# Replacements in an antibody Fv against ferrous iron transport protein A

The target is ferrous iron transport protein A from Oscillospiraceae, a small component of bacterial iron uptake.

Target sequence: MSLISLNTLAVGEKAYVSKLGFGAKDRRRMQDIGLIDGTRVECLGKAISGDPAAYLIRGAVIALRSEDAAKIAVSKI

Starting Fv: VH: QVQLQESGGGLVQPRGSLKLSCAASGFTFSDYWMNWVRQAPGKGLEWVARIADKDDDYATYYADSVRDRFTISRDDSQSMLYLQMNNLKTEDTGIYYCVRNIRRGFFDYWGQGTTLTVSS VL: DIQLTQSPSSLAVSAGEKVTMNCKSSQNLNVSGVDVNPLAWYRQKPGQSPKLLIYWASTRASGVPDRFTGSGSGTDFTLTISSVQAEDLAVYYCKQWLSGNTFGGGTKLEIK

Modelled complex:
Amino acid sequence: MSLISLNTLAVGEKAYVSKLGFGAKDRRRMQDIGLIDGTRVECLGKAISGDPAAYLIRGAVIALRSEDAAKIAVSKI
Amino acid sequence: QVQLQESGGGLVQPRGSLKLSCAASGFTFSDYWMNWVRQAPGKGLEWVARIADKDDDYATYYADSVRDRFTISRDDSQSMLYLQMNNLKTEDTGIYYCVRNIRRGFFDYWGQGTTLTVSS
Amino acid sequence: DIQLTQSPSSLAVSAGEKVTMNCKSSQNLNVSGVDVNPLAWYRQKPGQSPKLLIYWASTRASGVPDRFTGSGSGTDFTLTISSVQAEDLAVYYCKQWLSGNTFGGGTKLEIK
Repeated sequence: MSLISLNTLAVGEKAYVSKLGFGAKDRRRMQDIGLIDGTRVECLGKAISGDPAAYLIRGAVIALRSEDAAKIAVSKI
Repeated sequence: QVQLQESGGGLVQPRGSLKLSCAASGFTFSDYWMNWVRQAPGKGLEWVARIADKDDDYATYYADSVRDRFTISRDDSQSMLYLQMNNLKTEDTGIYYCVRNIRRGFFDYWGQGTTLTVSS
Repeated sequence: DIQLTQSPSSLAVSAGEKVTMNCKSSQNLNVSGVDVNPLAWYRQKPGQSPKLLIYWASTRASGVPDRFTGSGSGTDFTLTISSVQAEDLAVYYCKQWLSGNTFGGGTKLEIK
């Protein structure tokens, strides 16, 4: 188990949300889409450029830009 | 109120076996990763093992010092954590704590501990 | 593996004095890009189990008095007790969870 930023999660890997590094407004927005402590996330794929990436979050497929995913600490299984 | 109560410690000969138990109450046990942490007499703390919850298929992780000798397990219906210890060595002597893990990786509640003595 | 080195190994102070103790990590604990540090501090009073004081380097656990302050980032972390009380007689441990689970060797605090 290791703690990493979400943008470094490889395709097919799973992790749990541990801490968000956003200011209050953006943190609320990320929490509203399901990025709350303990939520399981899985990297489903990355664009050819590597940005954005698609994540499975609480049953929904959410695209996140690398700069946003880099502000999310996750515990890799 | 969160409570963790360990039991099953005692005096065992080298190469012997013993099973520790931990009864949990005051929280939804099945939602938490659980750990064993030990402390040799007069020494510091050493993490021993962790077991994940059902969502991670109860995945288990062990310190190198105990891998292949110790088995962590849980029974969510009874809110029990276990540690089966085989092929015990004198360096396994110490107090064993049942520890609740928040999935983010830190330990927030510890039991009182149960003492294992492995005498040569 | 990440090693945590605590200093001093022991110290004695008078009640009411300020105490500073250190935890040094063999690796940078800052989670790249998130600017958070997965480091906790625990207090173990004589004959008792450890109790969580601080997590994420500087966040006080519920019920922990304001006199306990965690600070630092990267490789160097500090626990400060602003006005030591008799009940603070204990061994203090740092713990990291960036990779694996590692405790420091402890700092023993005695009250003169």

Heavy and light chain residues carry the prefixes H: and L:, while unprefixed residues belong to the target. Numbering is sequential along each chain.

The site spans the target's N-terminus, the strand containing Tyr16 and Lys19, and the C-terminal stretch from Lys71 to Ile77. At the start, the heavy chain meets Met1, Tyr16, Arg40 and Ile77, and the light chain covers Leu3, Lys19 and their surroundings. All structures and binding outcomes here are computed, not measured. Each trial is compared with the parent sequence, the best design up to that point.

## Trial 1: H:p.Arg104Ser

H:Arg104, in CDR-H3, only grazes Ser75. With serine in its place, predicted affinity increases, and the replacement enters the parent sequence.

The serine rests against Ser18 and makes a backbone hydrogen bond with Ser75. H:Arg103 also gains a backbone hydrogen bond to Ser75, and L:Trp97 now meets Leu3. Removing a long, little-used side chain probably lets the loop settle closer to the target's strands.

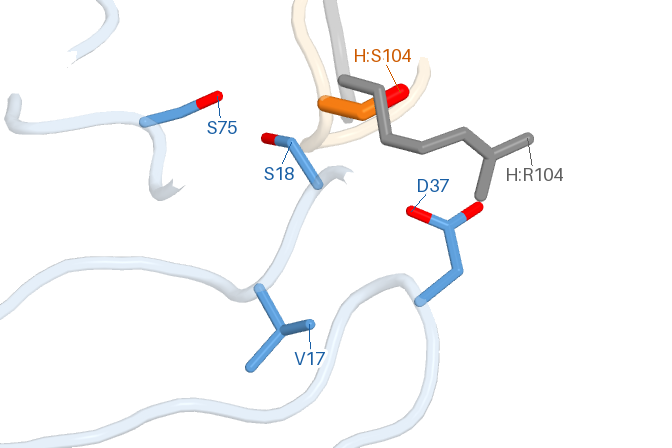
H:p.Arg104Ser near Val17, Ser18, Asp37 and Ser75, with the old side chain gray, the new one orange and target residues blue. Here and below, any dashes link polar atoms that lie close in one sampled model; the discussion ignores those that don't recur across predictions.

## Trial 2: H:p.Trp33Leu

In CDR-H1, H:Trp33 lies against Met1, Tyr16 and Ile77. The leucine variant comes out ahead in the prediction and becomes the parent sequence.

Leucine keeps only the Ile77 contact, and framework residue H:Tyr61 stops packing against Ile77. These losses do not explain the gain. Possibly a medium-sized nonpolar side chain fits this space more comfortably than a bulky ring.

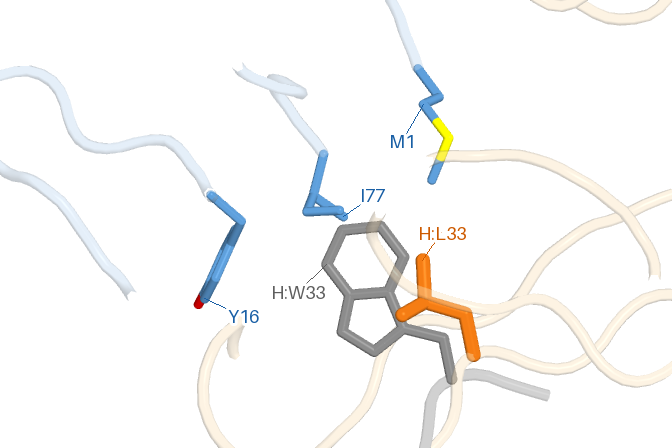
H:p.Trp33Leu with Met1, Tyr16 and Ile77.

## Trial 3: L:p.Val36Leu

L:Val36, in CDR-L1, sits against Lys19. The predicted effect of leucine is strongly negative, so valine stays.

Leucine still touches Lys19, leaving no contact change to account for the drop. Valine's compact shape, branched close to the backbone, may suit the loop better.

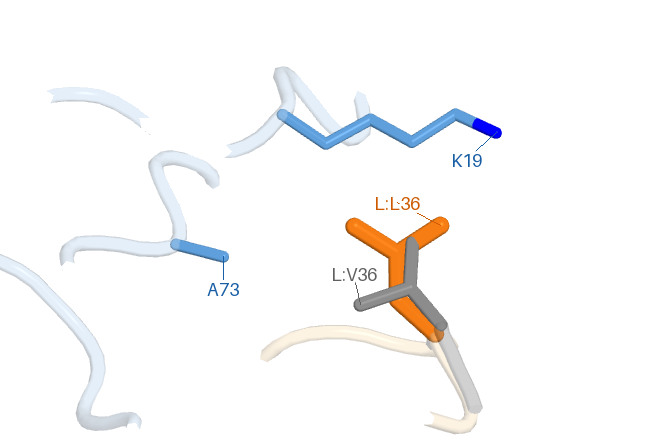
L:p.Val36Leu with Lys19 and Ala73.

## Trial 4: L:p.Val36Trp

The same valine beside Lys19 now becomes tryptophan. This variant is expected to be a weaker binder and is set aside.

The indole keeps the Lys19 contact and hydrogen-bonds to the Leu20 backbone, while H:Tyr61 regains its packing with Ile77. Both larger residues fall short of valine, suggesting a preference for a compact side chain. Size alone is not the explanation, since tryptophan costs less than leucine.

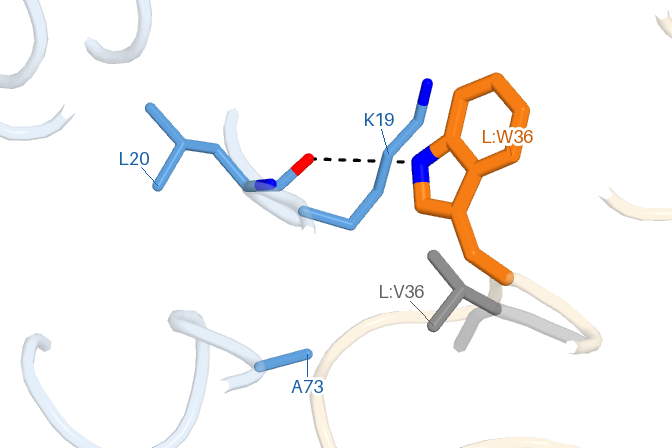
L:p.Val36Trp with Lys19, Leu20 and Ala73.

## Trial 5: L:p.Val31Ile

L:Val31 of CDR-L1 makes a nonpolar contact with Leu3. Isoleucine leaves predicted affinity about the same, and the parent sequence is retained.

Isoleucine touches Leu3 just as valine does, and H:Tyr61 again leans on Ile77. The extra carbon appears to be tolerated without adding anything useful.

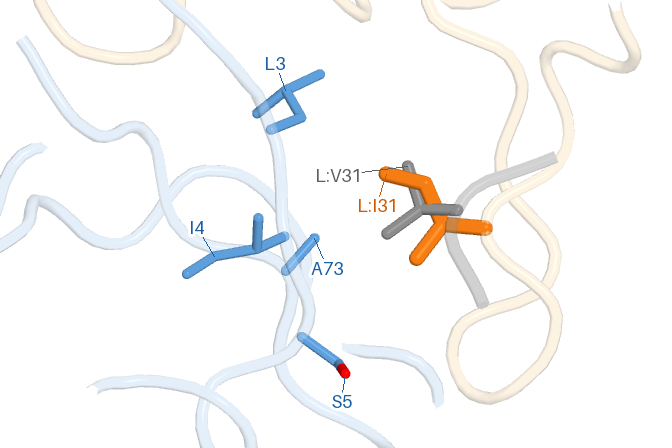
L:p.Val31Ile with Leu3, Ile4, Ser5 and Ala73.

## Trial 6: H:p.Leu33Gln/H:p.Arg103Phe

H:Leu33 contacts Ile77, while H:Arg103 in CDR-H3 lies along Tyr16 and makes a backbone hydrogen bond to Ser75. The pair of replacements comes out far behind in the prediction and is dropped.

Glutamine only brushes Met1 and Tyr16. Phenylalanine keeps the Ser75 bond but contacts Gly38 instead of Tyr16. H:Asp56 trades its salt bridge with Lys14 for one with Arg40, H:Asp55 gains a backbone hydrogen bond to Arg40, and H:Tyr61 loses its bond to the Ile77 backbone. A loosened hold around Tyr16 and Ile77 is a plausible cause, though neither replacement can be singled out.

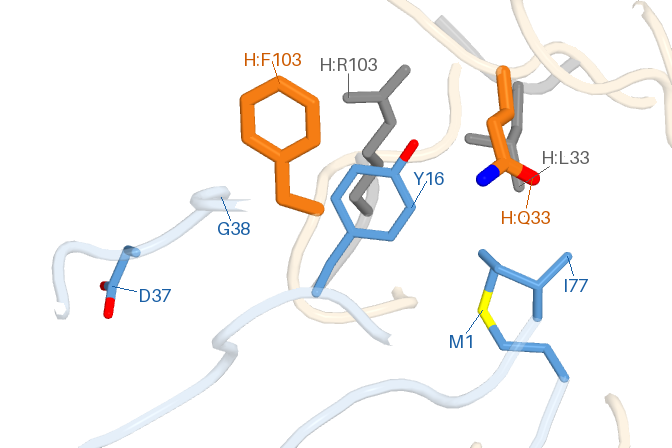
H:p.Leu33Gln/H:p.Arg103Phe with Met1, Tyr16, Asp37, Gly38 and Ile77.

## Trial 7: H:p.Asp55Leu/L:p.Leu98Val

H:Asp55, in CDR-H2, lightly touches Lys14 and Tyr16. In CDR-L3, L:Leu98 both packs against Leu3 and pairs with it backbone to backbone. Together the replacements are expected to hurt, and neither is kept.

Valine preserves the backbone bond but loses the packing. H:Leu55 meets Tyr16, H:Tyr61 meets Ile77, and H:Ser104 gains hydrogen bonds to Ser18 and Asp37. These additions may fail to offset the thinner cover over Leu3, or the removal of a negative charge near Lys14.

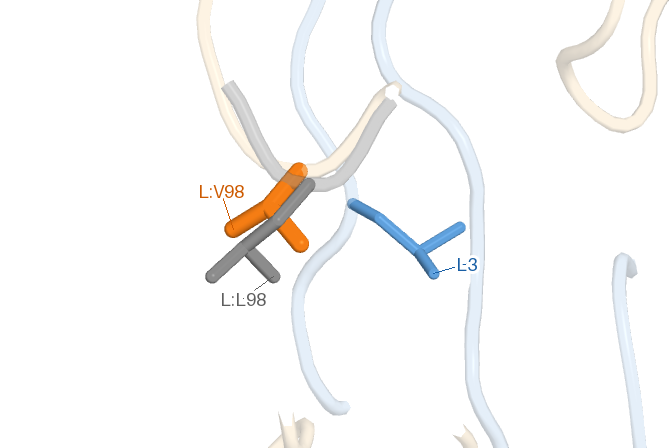
L:p.Leu98Val with Leu3.

## Trial 8: L:p.Gly33Pro/L:p.Leu98Ile

L:Gly33 of CDR-L1 skims the helical residues Ala70 and Lys71, and L:Leu98 holds Leu3 through backbone and side chain. Predicted affinity decreases with this pair, so the parent sequence stands.

Proline rests on Ala70, and L:Ser32 gains a backbone hydrogen bond to Ser5. Like valine, isoleucine keeps the backbone bond to Leu3 but not the packing. Leucine's branching farther from the backbone may give it the necessary reach, although proline could also strain CDR-L1.

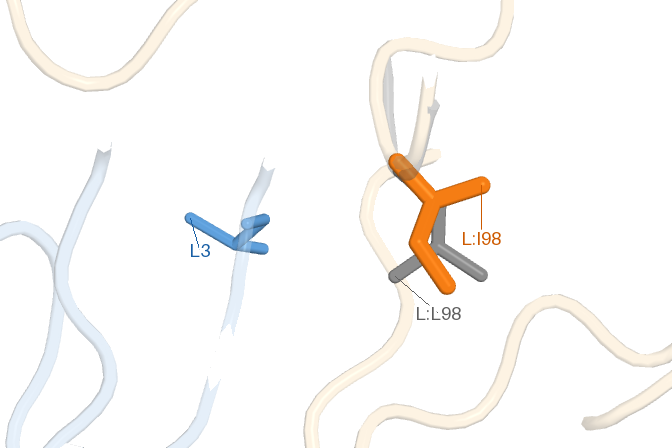
L:p.Leu98Ile with Leu3.

## Trial 9: H:p.Leu33Ser/L:p.Gly33Ser

H:Leu33 sits against Ile77, and L:Gly33 has only passing contact with Ala70 and Lys71. With serine at both positions, the predicted effect is negative, and the variant is discarded.

L:Ser33 touches Ala70 and hydrogen-bonds to its backbone, but H:Ser33 finds no stable partner. The shifts of trial 6 recur: H:Asp55 and H:Asp56 engage Arg40, while the Lys14 salt bridge and the bond from H:Tyr61 to Ile77 disappear. Both trials make H:33 polar, hinting that leucine steadies this region, though neither isolates it.

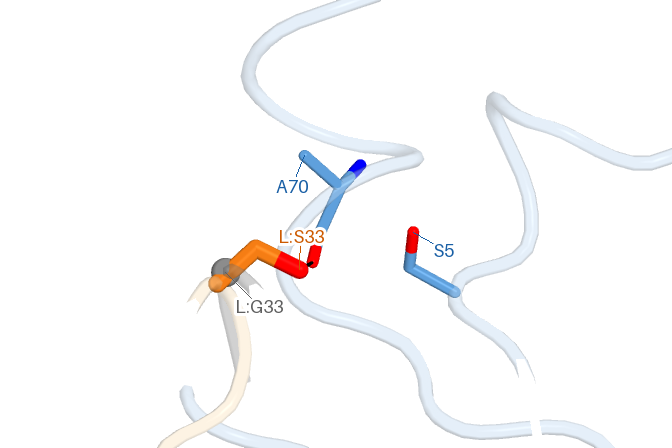
L:p.Gly33Ser with Ser5 and Ala70.

## Trial 10: L:p.Leu98Pro

Here L:Leu98, with its packing and backbone bond to Leu3, is replaced on its own. The proline variant is expected to be a much weaker binder and is not carried forward.

Proline makes only glancing contact with Met1, Ser2 and Leu3. The backbone bond to Leu3 is gone, as is the one between L:Gly100 and Met1. Proline has no amide hydrogen and restricts the backbone, which likely disrupts the pairing of CDR-L3 with the target's N-terminus.

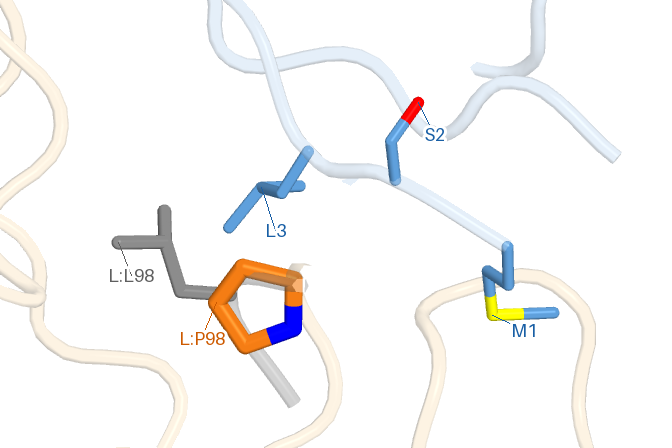
L:p.Leu98Pro with Met1, Ser2 and Leu3.

## Trial 11: L:p.Val31Tyr/L:p.Trp97Ala

L:Val31 and the CDR-L3 residue L:Trp97 both press against Leu3. This combination comes out behind in the prediction, and both original residues stay.

Tyrosine contacts Ile4 and Ser5 instead, and alanine scarcely reaches Leu3. H:Tyr61 picks up packing with Ile77. Uncovering hydrophobic Leu3 probably explains the decline, with the share of each replacement unknown.

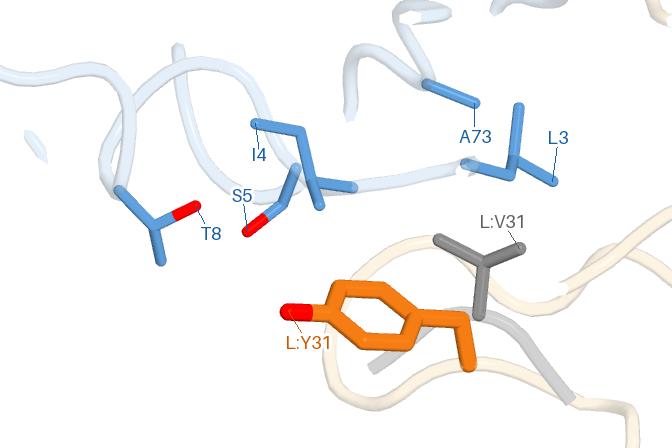
L:p.Val31Tyr with Leu3, Ile4, Ser5, Thr8 and Ala73.

## Trial 12: H:p.Gly105Tyr/L:p.Ser32Asn

H:Gly105 in CDR-H3 has faint contact with Met1 and Ser75, as does L:Ser32 in CDR-L1 with Ser5 and Ala70. The two replacements are expected to hurt and are not adopted.

Tyrosine lies against Met1, Ser75 and Ile77 and hydrogen-bonds to the Lys76 backbone. Asparagine makes a backbone hydrogen bond to Ser5. However, H:Ser104 loses its packing with Ser18, and L:Gly100 its backbone bond with Met1. The new ring may displace interactions worth more than those it adds, but its effect is not tested separately.

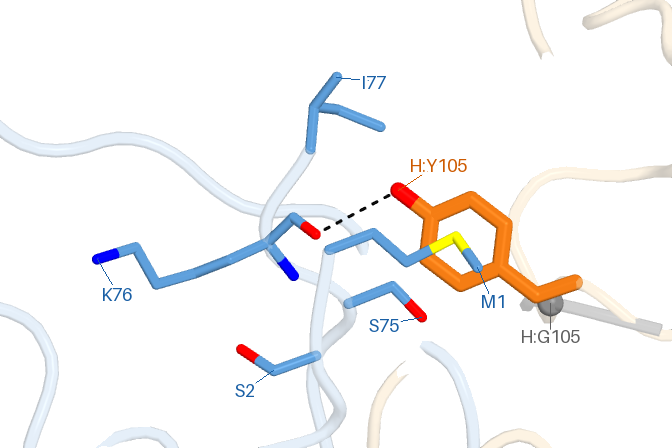
H:p.Gly105Tyr with Met1, Ser2, Ser75, Lys76 and Ile77.

## Trial 13: L:p.Ser99Asn

L:Ser99, in CDR-L3, only just reaches Met1. Asparagine comes out roughly level in the prediction, so serine remains.

The new side chain brushes Met1 and Ser2 without a firm interaction. Either small polar residue seems acceptable here.

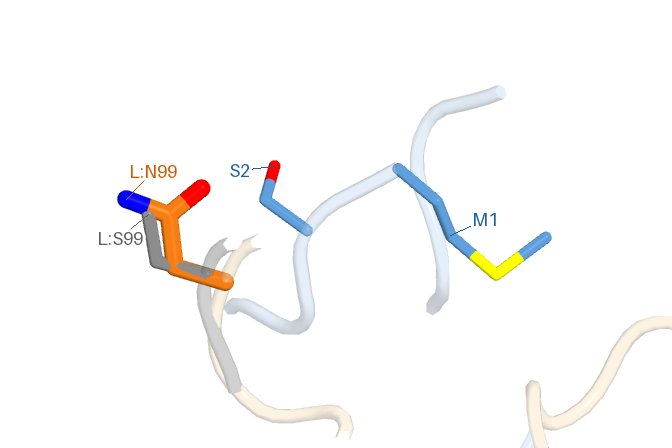
L:p.Ser99Asn with Met1 and Ser2.

## Trial 14: H:p.Arg50Phe/H:p.Asp56Phe

Both positions are in CDR-H2. H:Arg50 rests on Met1, while H:Asp56 forms a salt bridge with Lys14, hydrogen-bonds to Tyr16 and lies against Tyr16 and Ile77. With both changed to phenylalanine, predicted affinity increases, and this variant becomes the parent sequence.

H:Phe50 spans Met1 and Ile77, and H:Phe56 covers Lys14, Ala15, Tyr16 and Ile77. H:Asp53 and H:Asp55 now hydrogen-bond to Tyr16, with H:Asp53 also packing against it. H:Arg103 loses its backbone bond to Ser75. Burying this largely nonpolar patch under aromatic rings likely outweighs the lost salt bridge, while the neighboring aspartates satisfy Tyr16. The credit belongs to the pair.

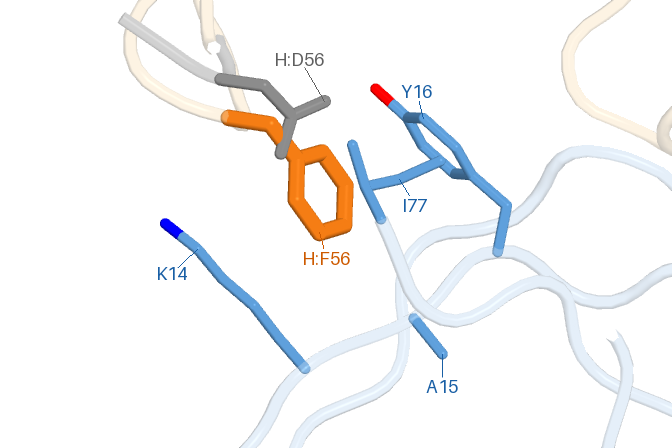
H:p.Asp56Phe with Lys14, Ala15, Tyr16 and Ile77.

## Trial 15: H:p.Leu33Phe/H:p.Asn101Ile

In this parent sequence, H:Leu33 only grazes Tyr16 and Ile77, and H:Asn101 in CDR-H3 has no lasting target contact. The predicted effect of the pair is negative, so it is not kept.

Phenylalanine packs against Tyr16 and Ile77, while isoleucine stays clear of the target. H:Asp53 loses its packing with Tyr16, H:Arg103 its hydrogen bond to Tyr16, and H:Tyr61 its bond to the Ile77 backbone. A ring at H:33 may crowd its neighbors, consistent with trial 2, although isoleucine could also reshape CDR-H3.

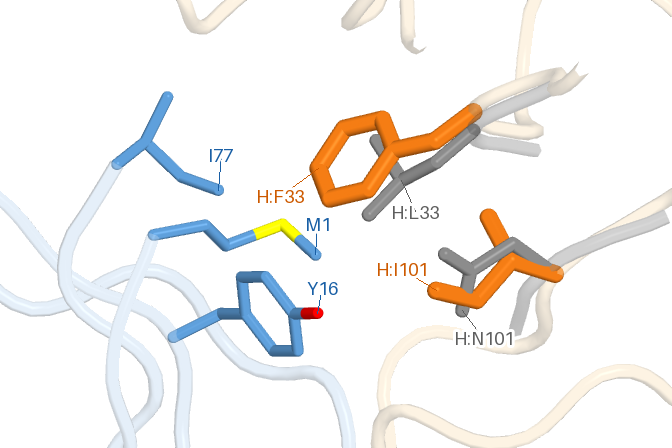
H:p.Leu33Phe/H:p.Asn101Ile with Met1, Tyr16 and Ile77.

## The overall best design

The best design comes from trial 14 and carries H:p.Trp33Leu/H:p.Arg50Phe/H:p.Asp56Phe/H:p.Arg104Ser, with the light chain unchanged. It is expected to be a much stronger binder than the starting Fv, and its interface is predicted with confidence.

Final Fv: VH: QVQLQESGGGLVQPRGSLKLSCAASGFTFSDYLMNWVRQAPGKGLEWVAFIADKDFDYATYYADSVRDRFTISRDDSQSMLYLQMNNLKTEDTGIYYCVRNIRSGFFDYWGQGTTLTVSS VL: DIQLTQSPSSLAVSAGEKVTMNCKSSQNLNVSGVDVNPLAWYRQKPGQSPKLLIYWASTRASGVPDRFTGSGSGTDFTLTISSVQAEDLAVYYCKQWLSGNTFGGGTKLEIK

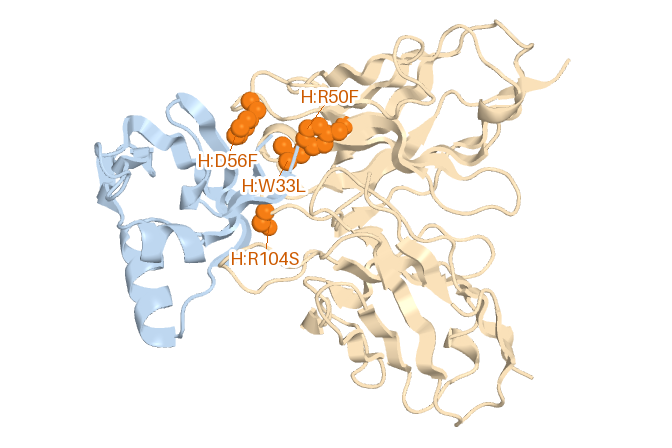
The whole final complex, with the target pale blue, the binder pale orange and the side chains that differ from the start as orange spheres.

## What this target wants from a binder

The predictions favor aromatic cover over Met1, Tyr16 and Ile77, supplied jointly by H:Phe50 and H:Phe56 with support from H:Tyr61. Tyr16 also takes hydrogen bonds from polar neighbors, here H:Asp53, H:Asp55 and H:Arg103. A medium-sized aliphatic residue is favored at H:33, and a small one at H:104 beside Ser18.

On the light chain, the predictions favor keeping L:Leu98 and L:Gly100 paired with the backbone of Leu3 and Met1. Leu3 appears to want nonpolar cover, including leucine at L:98 and valine or isoleucine at L:31. Valine is preferred at L:36 against Lys19, while L:99 accepts serine or asparagine.

The predictions argue most directly against proline at L:98, leucine or tryptophan at L:36, and tryptophan at H:33. Evidence against polar residues at H:33, valine or isoleucine at L:98, and a bulky ring at H:105 comes only from paired replacements and is less certain. Added contacts alone do not reliably raise predicted affinity, particularly when existing hydrogen bonds are lost in exchange.